# Mutating a nanobody against PhoB

The starting design is a 122-residue nanobody that sits against a helix and a neighbouring strand region of its target, the phosphate regulon transcriptional regulatory protein PhoB from Anaeromyxobacter.

Target sequence: MGASGSRAGLRIVVIDDDADLRELLVEVLRRMGHAVIGLPAQAGVFQLADLPPADVWVVDHRLPGRLGGEVIRAVHDAPSRHHPVLVGMSGDEHAEEAFRRAGADVFLRKPFEPARLVAAIEAALARRRAAS

Starting design: EVQLVESGGGLVQPGGSLRLSCAASGFTFSSYLMGWFRQAPGQEREFVAWISRTGRYTYYSDSAKGRFTISRDNAKNTVYLQMNSLKPEDTGVYFCAKGNYVPGSWRPGESWGQGTQVTVSS

Predicted structure:
Amino acid sequence: MGASGSRAGLRIVVIDDDADLRELLVEVLRRMGHAVIGLPAQAGVFQLADLPPADVWVVDHRLPGRLGGEVIRAVHDAPSRHHPVLVGMSGDEHAEEAFRRAGADVFLRKPFEPARLVAAIEAALARRRAAS
Amino acid sequence: EVQLVESGGGLVQPGGSLRLSCAASGFTFSSYLMGWFRQAPGQEREFVAWISRTGRYTYYSDSAKGRFTISRDNAKNTVYLQMNSLKPEDTGVYFCAKGNYVPGSWRPGESWGQGTQVTVSS
Repeated sequence: MGASGSRAGLRIVVIDDDADLRELLVEVLRRMGHAVIGLPAQAGVFQLADLPPADVWVVDHRLPGRLGGEVIRAVHDAPSRHHPVLVGMSGDEHAEEAFRRAGADVFLRKPFEPARLVAAIEAALARRRAAS
Repeated sequence: EVQLVESGGGLVQPGGSLRLSCAASGFTFSSYLMGWFRQAPGQEREFVAWISRTGRYTYYSDSAKGRFTISRDNAKNTVYLQMNSLKPEDTGVYFCAKGNYVPGSWRPGESWGQGTQVTVSS
């Protein structure tokens, strides 16, 4: 049989200080059936170790007090039985290389239409399914 | 108390156009993501479009993309849906939605209006 459209929702974390983009991405991903947390990355508001386990991380490059590649690297290096899909995004032309070195699976250069992020996540998830 | 009042529905022929409006009150409109959903008889309510708080970002369902345009006027506390090239399958009640995003929550809710009827028939 072909691909099923009925699958368990995933847990997704979106970290971006741009509330305008963050809130839209969260709602779009939730309408697809995923459990989604959106966070501004304020220093002292959250610790990476305190975040719930997630299947997908979407992280902006420039965050208060740290770079998004640092978040991606911490998640990438954390002990896990299943590697999450790691997505970096930035308007900074130099951020792509930093995200790739940190272990990101996908990089999106801002500005982008939100539909492009949705498609990139789906493609990355499909690649993981084909490899298993 | 959040109030969302939709208007602009009606009967149109296939290929026609309608512009829906949603007047919002009872909250700081410019601080919230807004959207449109629709429900045909006997069907679940389905997503049509979202627009971010400033209007800079939009997202459409596959059935709406290319035919419908969501917009907002934060000075007038109003969100709009311009619907072009209407088809019989677009028939349904169209609801305005206010997003209730809360940082760190897995389960935000939405607030809904009463809806406005759109009927597309030959």

Every structure and binding outcome here is computed rather than measured. Residues are numbered sequentially along each chain, not by an antibody scheme.

The binder's S52, R53 and T54, in CDR2, gather around target D20 near the start of the helix. Binder L33, W50 and Y57 cover target L24, and framework F37 meets target R31. In CDR3, W106 reaches the target's strands, while E110 lies near target E27 and R31.

## Round 1: G55→N

Here's what G55→N does to this binder: it lowers predicted affinity. This CDR2 glycine only grazes target D20, and the variant cannot be placed reliably, so contacts offer no explanation. The loop may need a backbone shape that glycine adopts more easily. G55 stays.

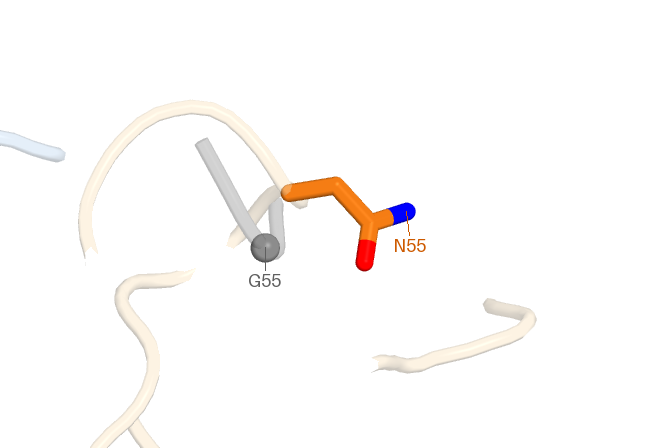
G55→N, with no target residue near enough to draw; close-ups show old side chains in gray, new ones in orange and target residues in blue. In every panel, a dashed line is a polar contact in that particular model; the description keeps to bonds found in a majority of the models.

## Round 2: N100→D

As far as predicted binding goes, N100→D is strongly detrimental. N100, in CDR3, has no consistent target contact, and the variant has no dependable binding geometry. Added negative charge near an acidic helix is one possible cause. N100 stays.

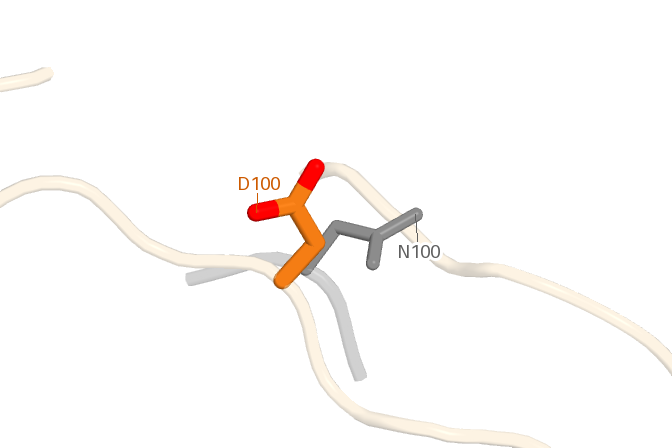
N100→D, with no target residue close enough to show.

## Round 3: Y57→R

The mutation under evaluation is Y57→R, and the result is a much looser predicted binder than the best design so far. The CDR2 tyrosine rests against target D20, L21 and L24; with arginine, the placement is uncertain. A charged side chain probably suits the two leucines poorly, despite the nearby aspartate. Y57 stays.

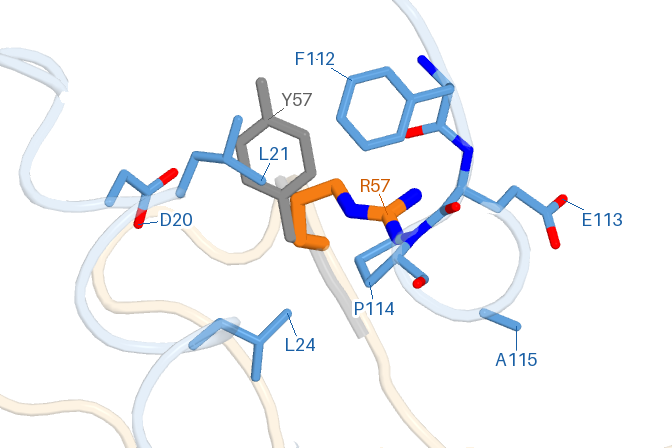
Y57→R laid onto the earlier design's pose, with target residues including D20, L21, L24 and P114.

## Round 4: L33→V

Here's what L33→V does: it raises predicted affinity. In CDR1, valine keeps leucine's contacts with target L24 and E27 and adds E23. Binder W50 gains target V28 and binder N100 gains a backbone hydrogen bond to target E27, although binder R53 loses its packing against target D20. The shorter side chain may let the helix settle closer. V33 is carried forward.

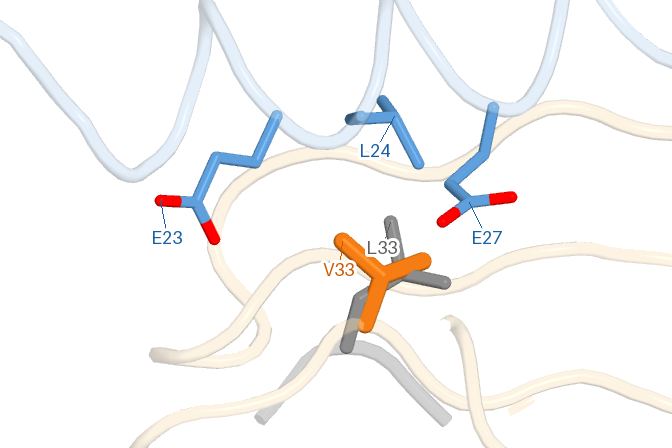
L33→V beside target E23, L24 and E27.

## Round 5: G99→P

For predicted binding, G99→P is strongly beneficial. Glycine in CDR3 scarcely reaches target E27, whereas proline lies against it. Further along the loop, W106 gains contact with target V13 and backbone hydrogen bonds to target R30 and V36. Losses include the salt bridge from binder R53 to target E23 and binder N100's new hydrogen bond.

Proline restricts the backbone, so it may both fill space and hold CDR3 in a shape that fits the strands. P99 is carried forward.

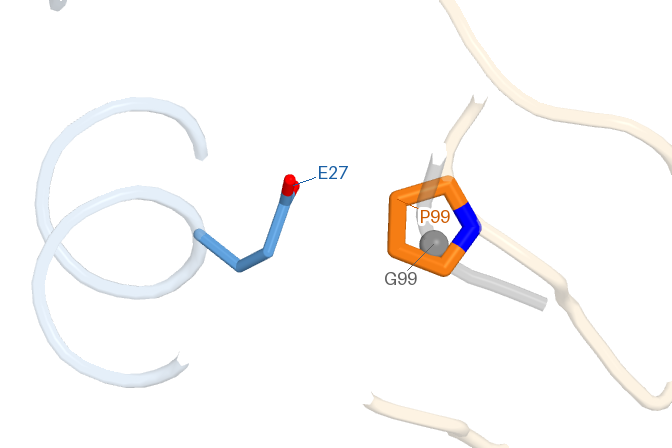
G99→P beside target E27.

## Round 6: E110→Y

With E110→Y, the nanobody is predicted to bind more tightly than the best design so far. The CDR3 glutamate sits close to target E27, another negative charge. Tyrosine hydrogen-bonds to that residue instead, and binder R53 regains its packing against target D20. Trading repulsion for a hydrogen bond plausibly explains the gain. Y110 is carried forward with V33 and P99.

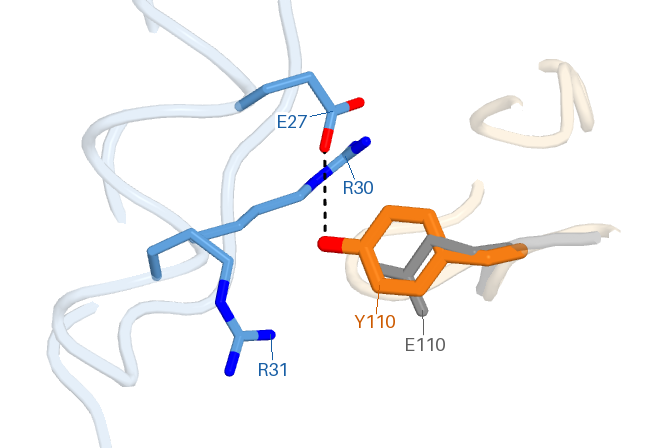
E110→Y with target E27, R30 and R31.

## Round 7: R53→E

Here's what R53→E does: it sharply lowers predicted affinity. The CDR2 arginine leans on target A19 and D20. Glutamate keeps only the backbone hydrogen bond to D20, and the binder shifts position. Repulsion from target D20 and E23 is a likely cause. R53 stays.

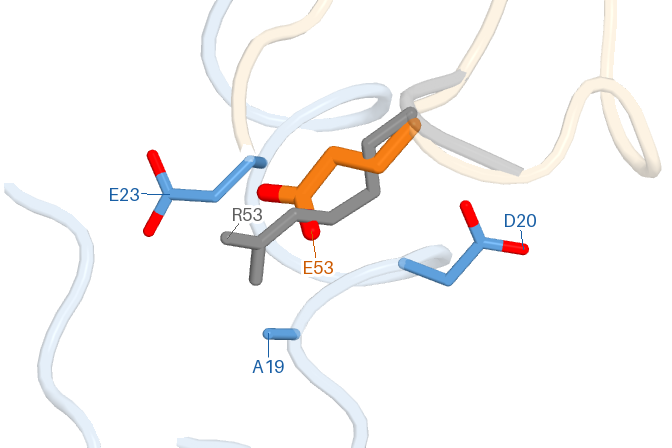
R53→E with target A19, D20 and E23.

## Round 8: V33→H

As far as modelled binding goes, V33→H is highly detrimental. Histidine adds a hydrogen bond to target E27 but gives up valine's contact with target L24, and binder R53 no longer leans on target A19 and D20. The new bond apparently cannot pay for a bulkier, more polar group in this space. V33 stays.

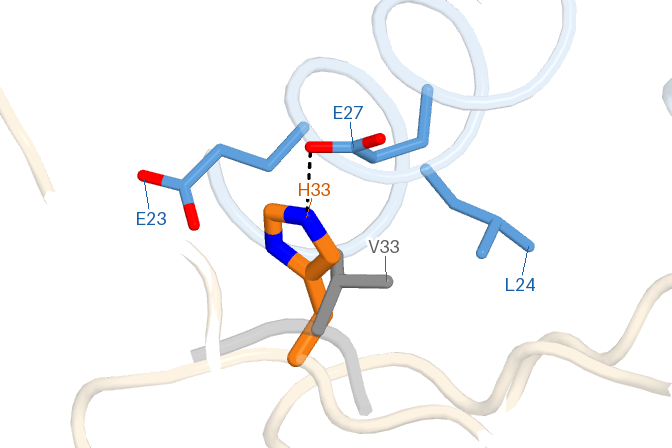
V33→H with target E23, L24 and E27.

## Round 9: W106→M

Evaluating W106→M gives a looser predicted binder than the best design so far. This CDR3 tryptophan spreads across target R11, I12, V13, A35, V36, I37 and P52. Methionine reaches only A35 and I37, and the backbone hydrogen bonds to target R30 and V36 disappear. Binder Y57 and Y59 gain target P114, but a thin, flexible chain seems a poor substitute for the broad ring. W106 stays.

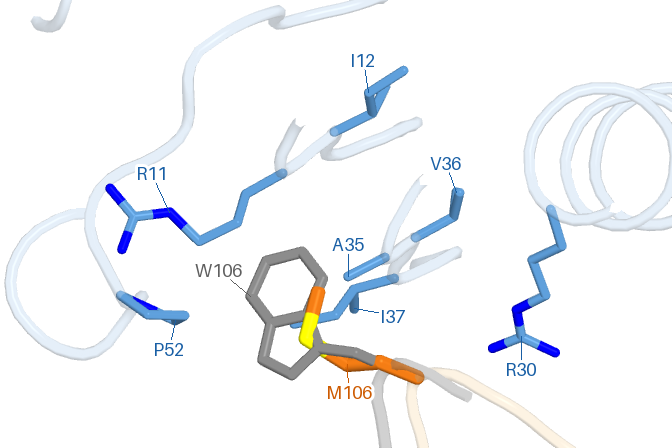
W106→M with target residues including R11, A35, V36, I37 and P52.

## Round 10: S31→D

Here's what S31→D does: it leaves predicted affinity about unchanged. The CDR1 serine only brushes target E23, and aspartate makes no lasting contact. Binder R53 loses its packing against target D20. Position 31 appears peripheral enough to tolerate a negative charge. S31 stays.

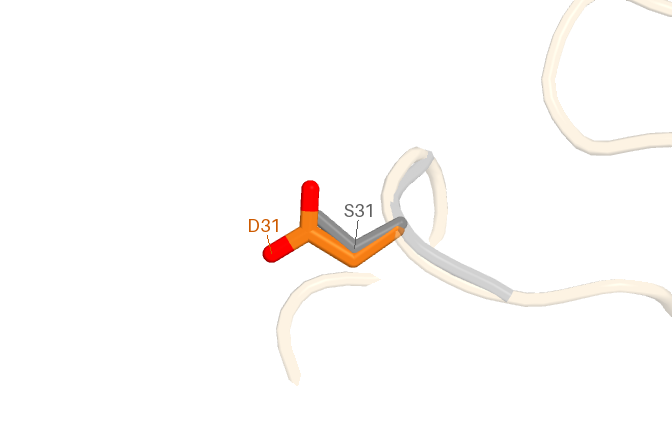
S31→D, with no target residue within drawing range.

## Round 11: V33→L

For predicted binding, V33→L is strongly detrimental. Leucine touches target L24 and E27 but loses E23. Binder S52 also loses target L24, and binder R53 loses target A19, suggesting that the extra bulk disturbs CDR2. The penalty looks larger than the gain in round 4, perhaps because the interface with P99 and Y110 depends more on a compact residue here. V33 stays.

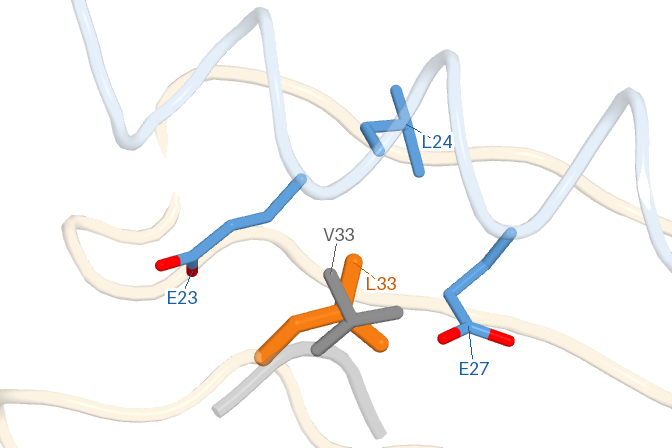
V33→L with target E23, L24 and E27.

## Round 12: W106→Y

With W106→Y, the nanobody is expected to bind more loosely than the best design so far. Tyrosine retains target A35, V36 and I37, but loses R11, I12, V13, P52 and the backbone hydrogen bonds. Binder R107 also loses its hydrogen bond to the backbone of target G33. Together with methionine, this suggests that tryptophan's size and shape matter beyond being hydrophobic or aromatic. W106 stays.

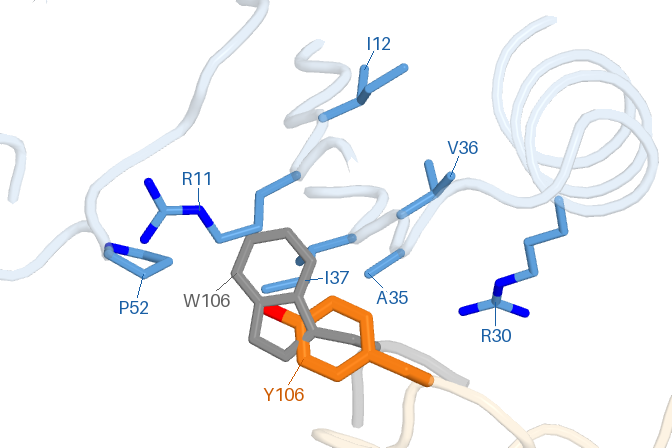
W106→Y with target residues including R11, A35, V36, I37 and P52.

## Round 13: Y57→L

Here's what Y57→L does: it keeps predicted affinity roughly level. Leucine still covers target L21 and L24, although both it and binder R53 lack the earlier packing against target D20. Set beside the arginine result, this suggests that position 57 mainly needs nonpolar surface, with or without a ring. Y57 stays.

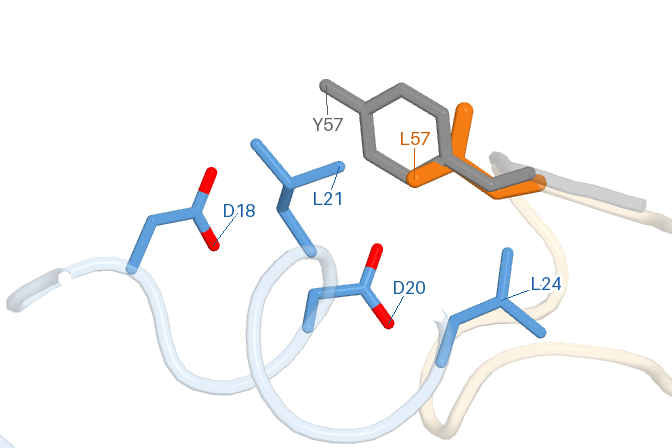
Y57→L with target D18, D20, L21 and L24.

## Round 14: P99→K

As far as computed binding goes, P99→K is severely detrimental. Proline sits against target E27, while the lysine variant yields no trustworthy complex to inspect. Although lysine could in principle pair with that glutamate, proline's lead over both glycine and lysine suggests that compactness with rigidity matters more. P99 stays.

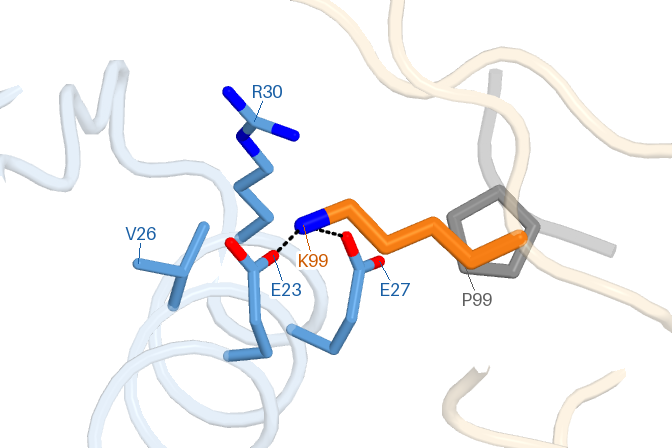
P99→K with target E23, V26, E27 and R30.

## Round 15: G104→N

The mutation under evaluation is G104→N, and the result is predicted to bind about as tightly as the best design so far. Both residues merely skim target I37, so this CDR3 side chain probably contributes little. G104 stays.

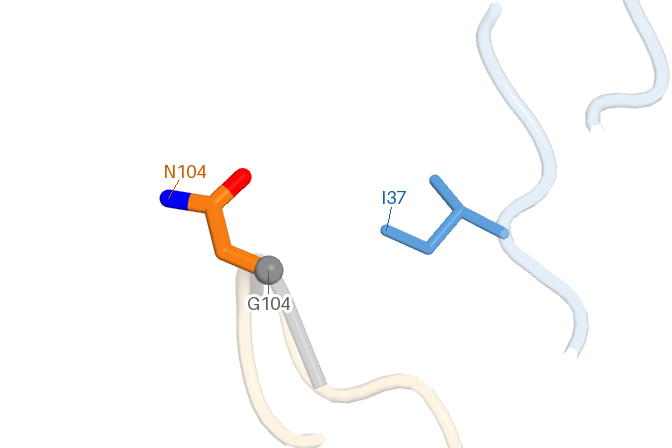
G104→N beside target I37.

## The design with L33→V, G99→P and E110→Y

The best design overall carries these three mutations. It is predicted to bind far better than the start, with a confidently modelled interface.

Final sequence: EVQLVESGGGLVQPGGSLRLSCAASGFTFSSYVMGWFRQAPGQEREFVAWISRTGRYTYYSDSAKGRFTISRDNAKNTVYLQMNSLKPEDTGVYFCAKPNYVPGSWRPGYSWGQGTQVTVSS

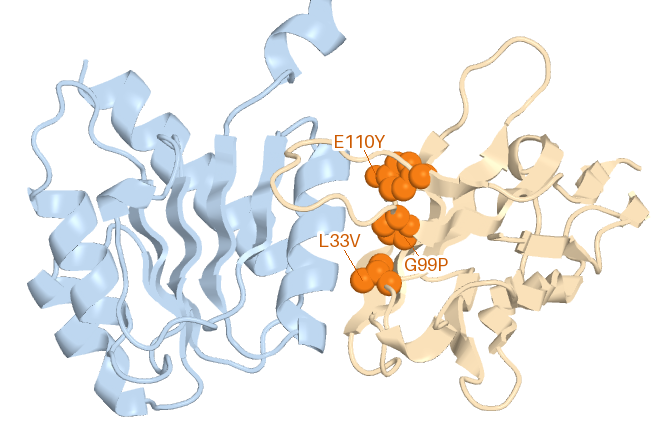
The whole final complex, with the target pale blue, the binder pale orange and the side chains that differ from the start as orange spheres.

## What this target wants from a binder

The predictions favor a close, uncharged fit around target E27: compact valine at binder position 33, rigid proline at 99 and hydrogen-bonding tyrosine at 110. On the target's strands, they favor a broad tryptophan at binder position 106. Over target L21 and L24, either tyrosine or leucine serves at binder position 57. Binder S52, R53 and T54 hold target D20 through hydrogen bonds, though of these only R53 is tested.

The predictions disfavor larger residues at binder position 33, smaller ones at 106, acidic ones at 53, 100 or 110, and asparagine in place of G55. They also warn against adding positive charge simply because the helix carries acidic residues, since arginine at 57 and lysine at 99 both fare badly. Binder positions 31 and 104 tolerate the mutations tried, without a clear predicted gain.